Q: The site centres on a glutamine in a strand of the target, a head decoration protein from Xanthomonadaceae. The binder is a nanobody, and both chains are numbered sequentially, with no antibody scheme.

Target: MKSTPITATAFKTGNSPFLRGGSATFSNLSASAATLQGSDTEAGTYTTLATLPATSQTEVQNLPQWIKLSAAGTVYALAG

Starting nanobody: QVQLQESGGGLVQAGGSLRLSCTVSGRLSSSSQLGWFRQAAGKGREFVAAMFVFLGYAYHTDSVKGRFTISKDSAKNTMYLQMNSLKPEDTAVYYCAHIVGGSLRDVNDPGINWGQGTQVTVSS

Predicted structure:
């Protein structure tokens, strides 16, 4: 089983076979909630796509071209 | 929903070990978590341990960390809870649990699918 780590550094969704379909399951392995953000451009304004509760898996659809966490965390994406 | 069947409960002396099994019928998804809760007499049901089924990542409540290990069979139909260094305070009914999405850490999540429970009794 392969997954894509998601960090506070912007990641282009088209670069991952798990993300390019426009939806994915985000697994937050941390004891703290994480915030997934997205933008249509790498340097654009990032807005919140979802709050990822601690130790949870959250499906997110309609992913934009660029995603990141608002702060460093332990999050992995699997195809949704 | 999947169906869950616990087994392996019983009476054990303090300091002993016991392995619980949870046989899963039905399909698991990439968003499935499986885990264990327990309920001591007169108390609420509390989280013990769980795992992200596809990622294999496990997490536990602090009081069982280092003593209990959650795992699954490579054939993927059975989850286990290996309980070592058992104490009388571990006495409870243990429930297997499943959720799709969300987190098993929240005992009140209405999406949790519960097994029937198996009694573990630790004598001094």
């Amino acid at each position: 089983m392969k997954s894509t780590p998601i960090t506070a550094t912007a990641f282009k969704t088209g670069n991952s076979p798990f993300l390019r379909g426009g939806s994915a399951t985000f697994s937050n392995l941390s004891a703290s909630a994480a915030t997934l953000q997205g933008s249509d451009t790498e340097a654009g304004t990032y807005t919140t796509l979802a709050t990822l509760p601690a130790t949870s898996q959250t499906e997110v659809q309609n992913l934009p071209q660029w995603i990141k966490l608002s702060a460093a965390g332990t999050v992995y994406a699997l195809a949704g | 929903q999947v169906q869950l069947q616990e087994s392996g409960g019983g009476l054990v002396q303090a300091g002993g070990s016991l392995r619980l099994s949870c046989t899963v019928s039905g399909r698991l998804s990439s968003s499935s978590q499986l885990g264990w809760f327990r309920q001591a007499a007169g108390k609420g049901r509390e989280f013990v341990a769980a795992m992200f089924v596809f990622l294999g990542y496990a997490y536990h409540t602090d009081s069982v960390k280092g003593r209990f290990t959650i795992s699954k069979d490579s054939a993927k139909n059975t989850m286990y809870l290996q309980m070592n260094s058992l104490k009388p305070e571990d006495t409870a009914v243990y429930y297997c649990a499943h959720i799709v999405g969300g987190s098993l850490r929240d005992v009140n999540d209405p999406g949790i699918n519960w097994g029937q429970g198996t009694q573990v009794t630790v004598s001094s």

How do they meet?

A: That glutamine, target Gln57, shares a backbone hydrogen bond with binder Gly102 in CDR3, and CDR1 and CDR2 touch it too. Every structure and binding change here comes from a computational model, and none is measured.

Q: The first design makes F52R, L55M and Y57T in CDR2. Phe52 rests on target Ser27, Leu29 and Thr55 through Gln57, Leu55 on target Leu78, and Tyr57 on target Leu29, hydrogen-bonding to its backbone. Briefly: these edits and predicted binding?

A: They impair it greatly, and no reliable pose emerges. Losing two rings and placing a charge on an uncharged patch may be responsible.

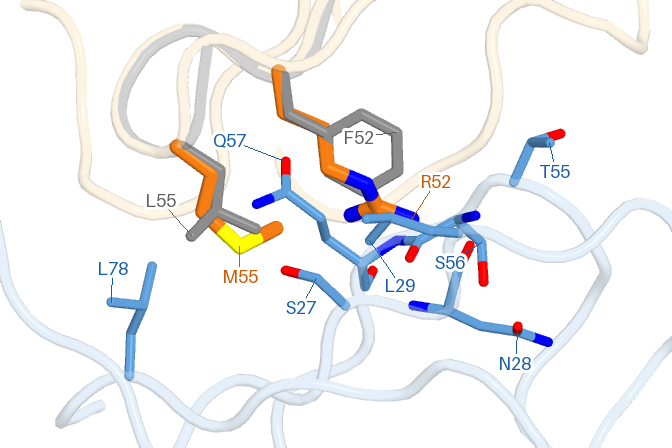
F52R and L55M laid onto the earlier pose near target Leu29, Gln57 and Leu78, with old side chains gray, new ones orange and target residues blue. Only one of the repeated predictions is pictured each time, with dashes for its possible hydrogen bonds; the text counts only contacts that most of the models share.

Q: Ser31 hydrogen-bonds to target Thr25, Tyr59 lies against target Thr55, and Ser103 hydrogen-bonds to that threonine and touches target Ser56. Tell me whether S31R, Y59K and S103T improve affinity.

A: No, predicted affinity drops. The binder's placement is uncertain, though two long, charged side chains may suit these small, neutral partners poorly.

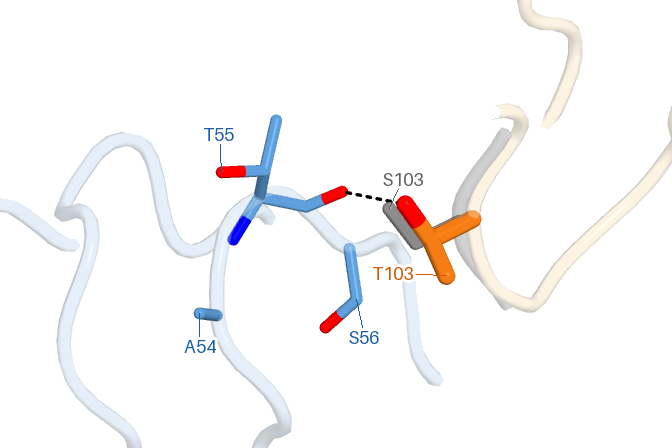
S103T beside target Ala54, Thr55 and Ser56.

Q: Ser30 makes a backbone hydrogen bond to target Gln57. Would S30L, with S31N at the target Thr25 contact and F52H at the central patch, be considered affinity-maturing?

A: No, they erode predicted affinity severely. The pose is unresolved; histidine may be too polar to replace Phe52, but the other edits could contribute.

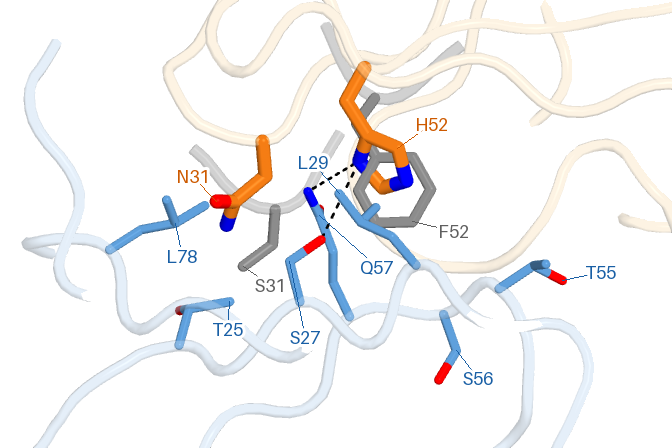
F52H and S31N near target Thr25, Leu29 and Gln57.

Q: Phe54 touches target Met1, while Ser30 and Leu55 meet target Gln57 and Leu78. Briefly: S30R, F54L and L55R, and binding?

A: They impair it in the prediction, leaving no trustworthy pose. Arg55 plausibly makes a poor partner for the target's leucine.

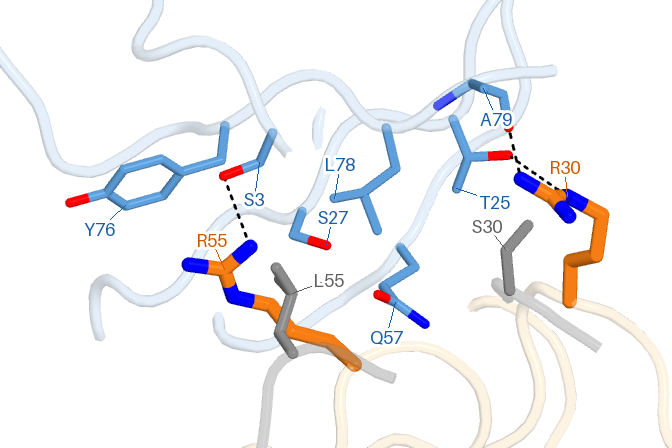
L55R and S30R near target Gln57, Tyr76 and Leu78.

Q: Arg105 only grazes target Thr55, where Tyr59 packs, and Ser31 bonds to target Thr25. Do S31G, Y59E and R105P improve affinity?

A: No, computed affinity drops steeply, with no dependable pose. Glycine and proline may disturb the loop shapes, while glutamate gives up a ring's packing surface.

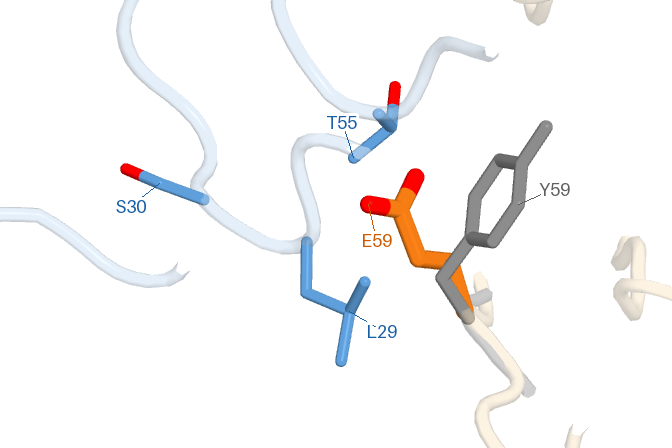
Y59E laid onto the earlier pose beside target Leu29, Ser30 and Thr55.

Q: Gln33 brushes target Thr55 through Gln57, Phe52 covers that stretch, and Phe54 meets target Met1. Would Q33H, F52L and F54L mature affinity?

A: No, they are predicted to erode it badly. The model cannot settle on a pose. Leucine stays hydrophobic but may not fill the space each ring leaves.

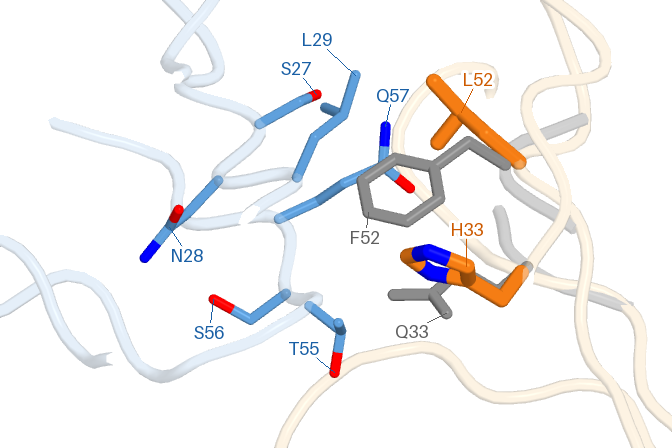
F52L and Q33H laid onto the earlier pose near target Leu29 and Thr55 through Gln57.

Q: Briefly: F52Y at the central patch, L55T at the target Leu78 contact, and binding?

A: They impair modelled binding greatly, and the pose is uncertain. Each adds a hydroxyl to a nonpolar side chain, which can be costly to bury without a partner.

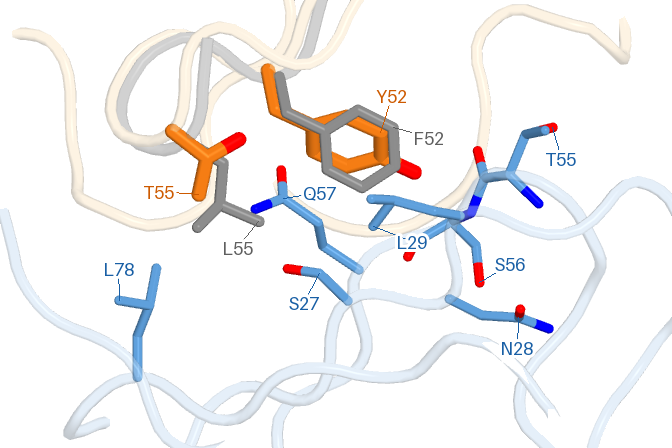
F52Y and L55T laid onto the earlier pose near target Leu29, Gln57 and Leu78.

Q: Ser30, Leu55 and Tyr59 touch target Gln57, Leu78 and Thr55 respectively. Tell me whether S30R, L55Y and Y59W improve affinity.

A: No, expected affinity drops sharply. No convincing pose forms, perhaps because three larger side chains crowd the interface.

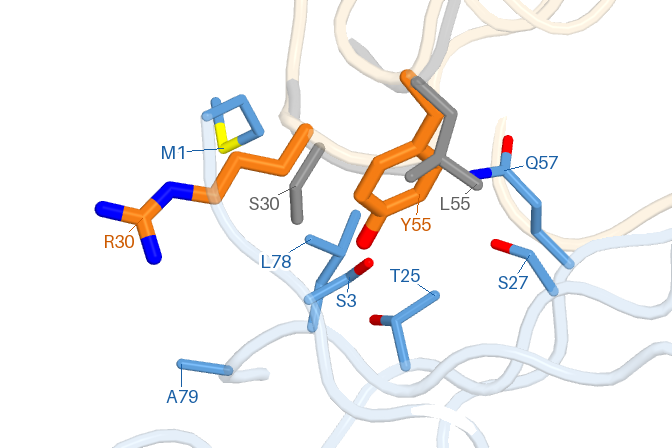
L55Y and S30R laid onto the earlier pose near target Met1, Gln57 and Leu78.

Q: Would F52L and L55E, again at the central patch and the target Leu78 contact, count as affinity-maturing?

A: No, they erode predicted affinity heavily, without a reliable pose. A carboxylate beside the target's leucine seems unfavorable, but F52L is also suspect. The starting design remains the running best.

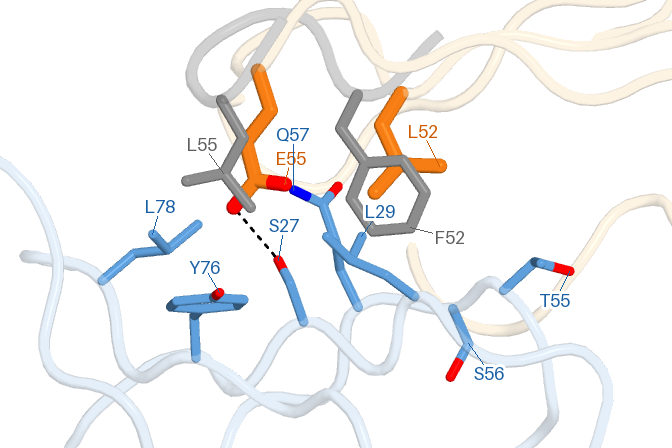
F52L and L55E near target Leu29, Gln57 and Leu78.

Q: Ser30 bonds to target Gln57, Gly101 hardly reaches it, and Ser103 bonds to target Thr55. Briefly: S30N, G101Y and S103T, and binding?

A: They improve predicted binding greatly, and this design becomes the running best. Tyr101 lies on target Thr25 and Glu59, and Thr103 keeps the serine's contacts. Asn30 only skims target Leu78 through Gly80, while binder Ser31 and Val100 gain backbone hydrogen bonds to target Gln57. The ring probably covers surface that glycine leaves bare, though no edit is isolated.

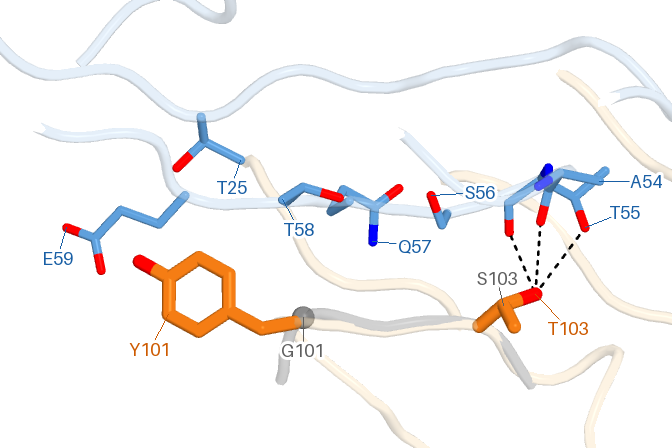
S103T and G101Y near target Thr25, Thr55, Ser56 and Glu59.

Q: Val100 now bonds to target Gln57, and Thr103 to both backbone and side chain of target Thr55. Do V100T and T103N improve affinity?

A: No, computed affinity drops a long way. Thr100 keeps its backbone bond, but Asn103 makes only glancing contact with target Ala54 through Ser56. Those lost hydrogen bonds suggest the spot needs a short side chain with a hydroxyl.

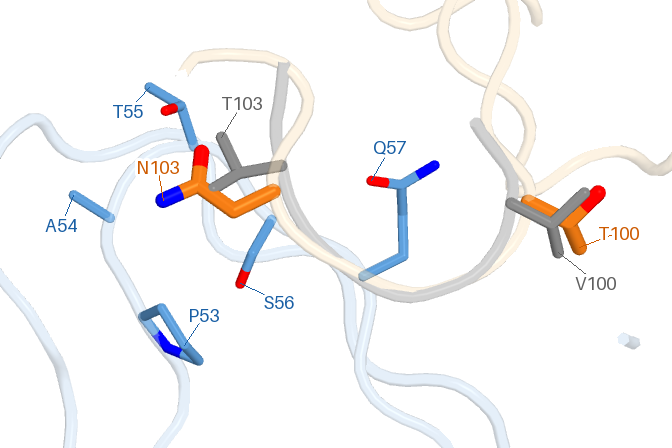
T103N and V100T near target Ala54 through Gln57.

Q: Tyr57 packs against target Leu29 and bonds to its backbone, and Tyr59 rests on target Thr55. Would Y57F and Y59N mature affinity?

A: No, they erode it in the model. Phe57 still packs but has no hydroxyl for the bond. Asn59 scarcely reaches target Thr55, and binder Thr103 loses a hydrogen bond to that residue. Either edit could explain the decline.

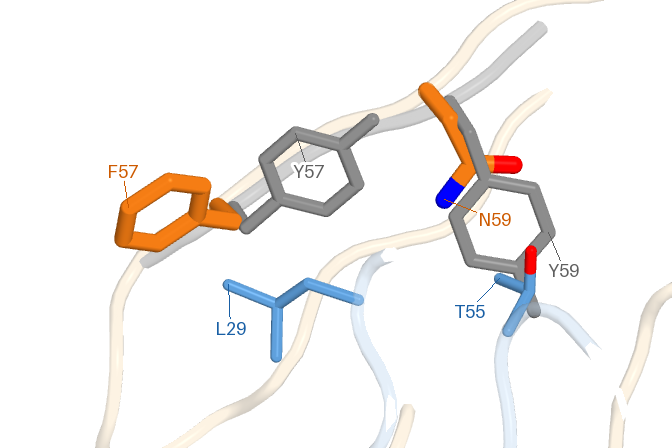
Y57F and Y59N beside target Leu29 and Thr55.

Q: Asn30 skims target Leu78 through Gly80, and Tyr57 holds target Leu29. Briefly: N30R and Y57H, and binding?

A: They improve it in the prediction, giving a new running best. Arg30 hydrogen-bonds to the backbones of target Lys2 and Leu78, likely thanks to its reach. His57 keeps both the packing and the hydrogen bond. Arg30 also appears in two losing designs, so its companion edits seem to matter.

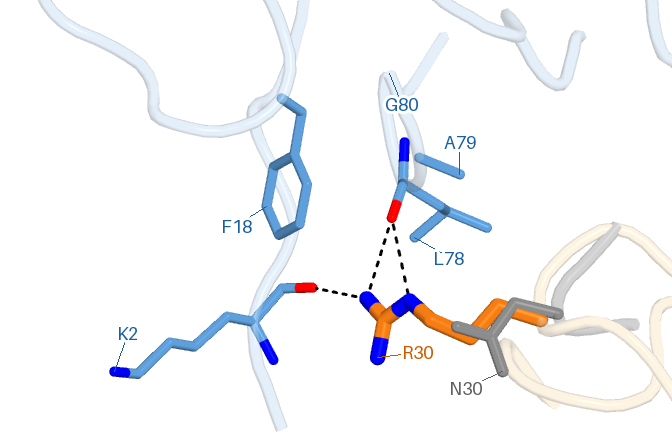
N30R near target Lys2, Leu78, Ala79 and Gly80.

Q: Ser31 bonds to target Gln57, and Phe52 now covers target Ser27, Leu29, Thr55 and Gln57. Tell me whether S31A and F52M improve affinity.

A: Yes, predicted affinity improves, and both edits join the running best. Ala31 keeps the backbone bond, which needs no hydroxyl. Met52 trades target Ser27 for Ser56, and binder Tyr101 adds packing on target Thr58 and a hydrogen bond to target Glu59. Bonds to target Lys2 and from binder Val100 are lost. Flexible, unbranched methionine may fit where leucine cannot, although those designs differ elsewhere too.

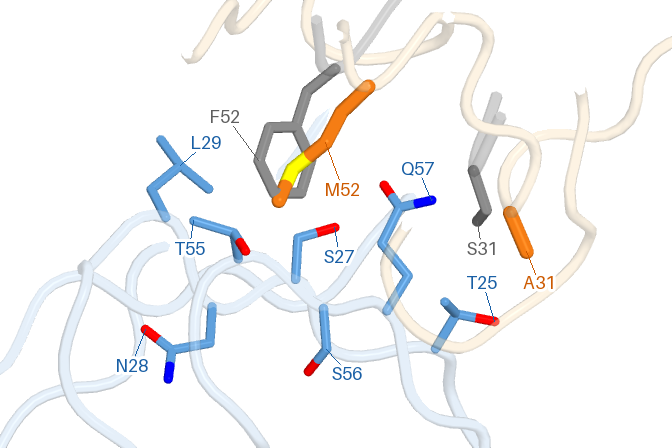
F52M and S31A near target Thr25, Leu29 and Thr55 through Gln57.

Q: Ser32 grazes target Gln57, Met52 fills the central patch, and Thr103 bonds to target Thr55. Would S32T, M52P and T103Q be considered affinity-maturing?

A: No, they erode expected affinity drastically, and the pose becomes uncertain. Proline may distort CDR2, and glutamine lacks threonine's closely held hydroxyl.

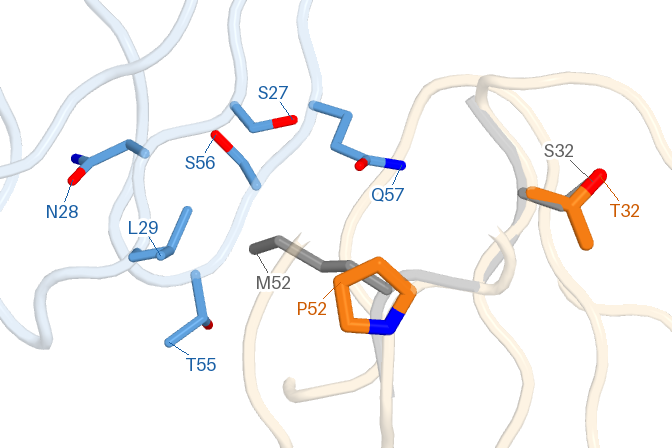
M52P and S32T laid onto the earlier pose near target Leu29 and Thr55 through Gln57.

Q: Tyr59 packs on target Thr55, which Arg105 just brushes. Briefly: Y59Q and R105S, and binding?

A: They impair predicted binding. Both new residues hydrogen-bond to target Thr55, and Gln59 still packs there, so the contacts do not explain the loss.

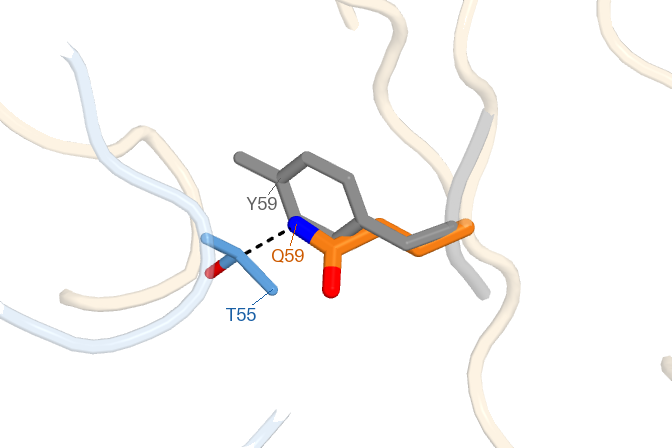
Y59Q beside target Thr55.

Q: Which design is best overall?

A: The one carrying S30R, S31A, F52M, Y57H, G101Y and S103T. Its modelled interface is confident, and it is predicted to bind far better than the start.

Final nanobody: QVQLQESGGGLVQAGGSLRLSCTVSGRLSRASQLGWFRQAAGKGREFVAAMMVFLGHAYHTDSVKGRFTISKDSAKNTMYLQMNSLKPEDTAVYYCAHIVYGTLRDVNDPGINWGQGTQVTVSS

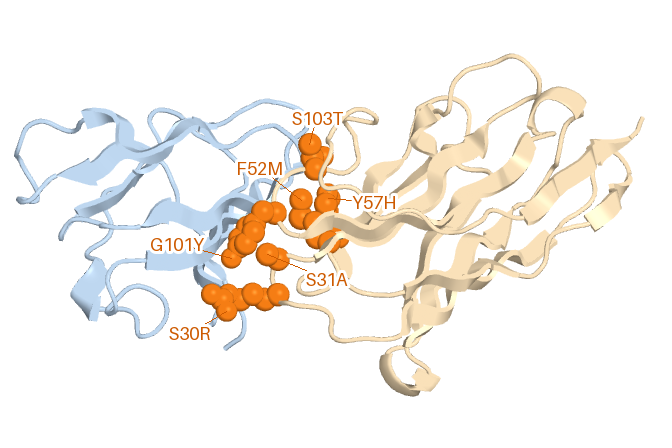
The final complex, target pale blue and binder pale orange, with side chains that differ from the start as orange spheres.

Q: What does this target want from a binder?

A: The predictions favor a grip on the target strand from Thr55 to Glu59. Binder Ala31 and Gly102 make backbone hydrogen bonds to target Gln57, a small hydroxyl side chain at binder position 103 bonds to target Thr55, and Tyr101 covers target Thr25, Thr58 and Glu59.

In CDR2 they favor methionine or phenylalanine at 52, over target Leu29 and the strand, and a ring at 57 that can hydrogen-bond to that leucine's backbone. Binder Phe54, Leu55 and Arg30 gather around target Leu78, and binder Tyr59 rests on target Thr55.

They disfavor polar residues, leucine or proline at binder position 52, amides at 103, and replacing binder Phe54, Leu55 or Tyr59. Because the edits always come in groups, these preferences remain inferences.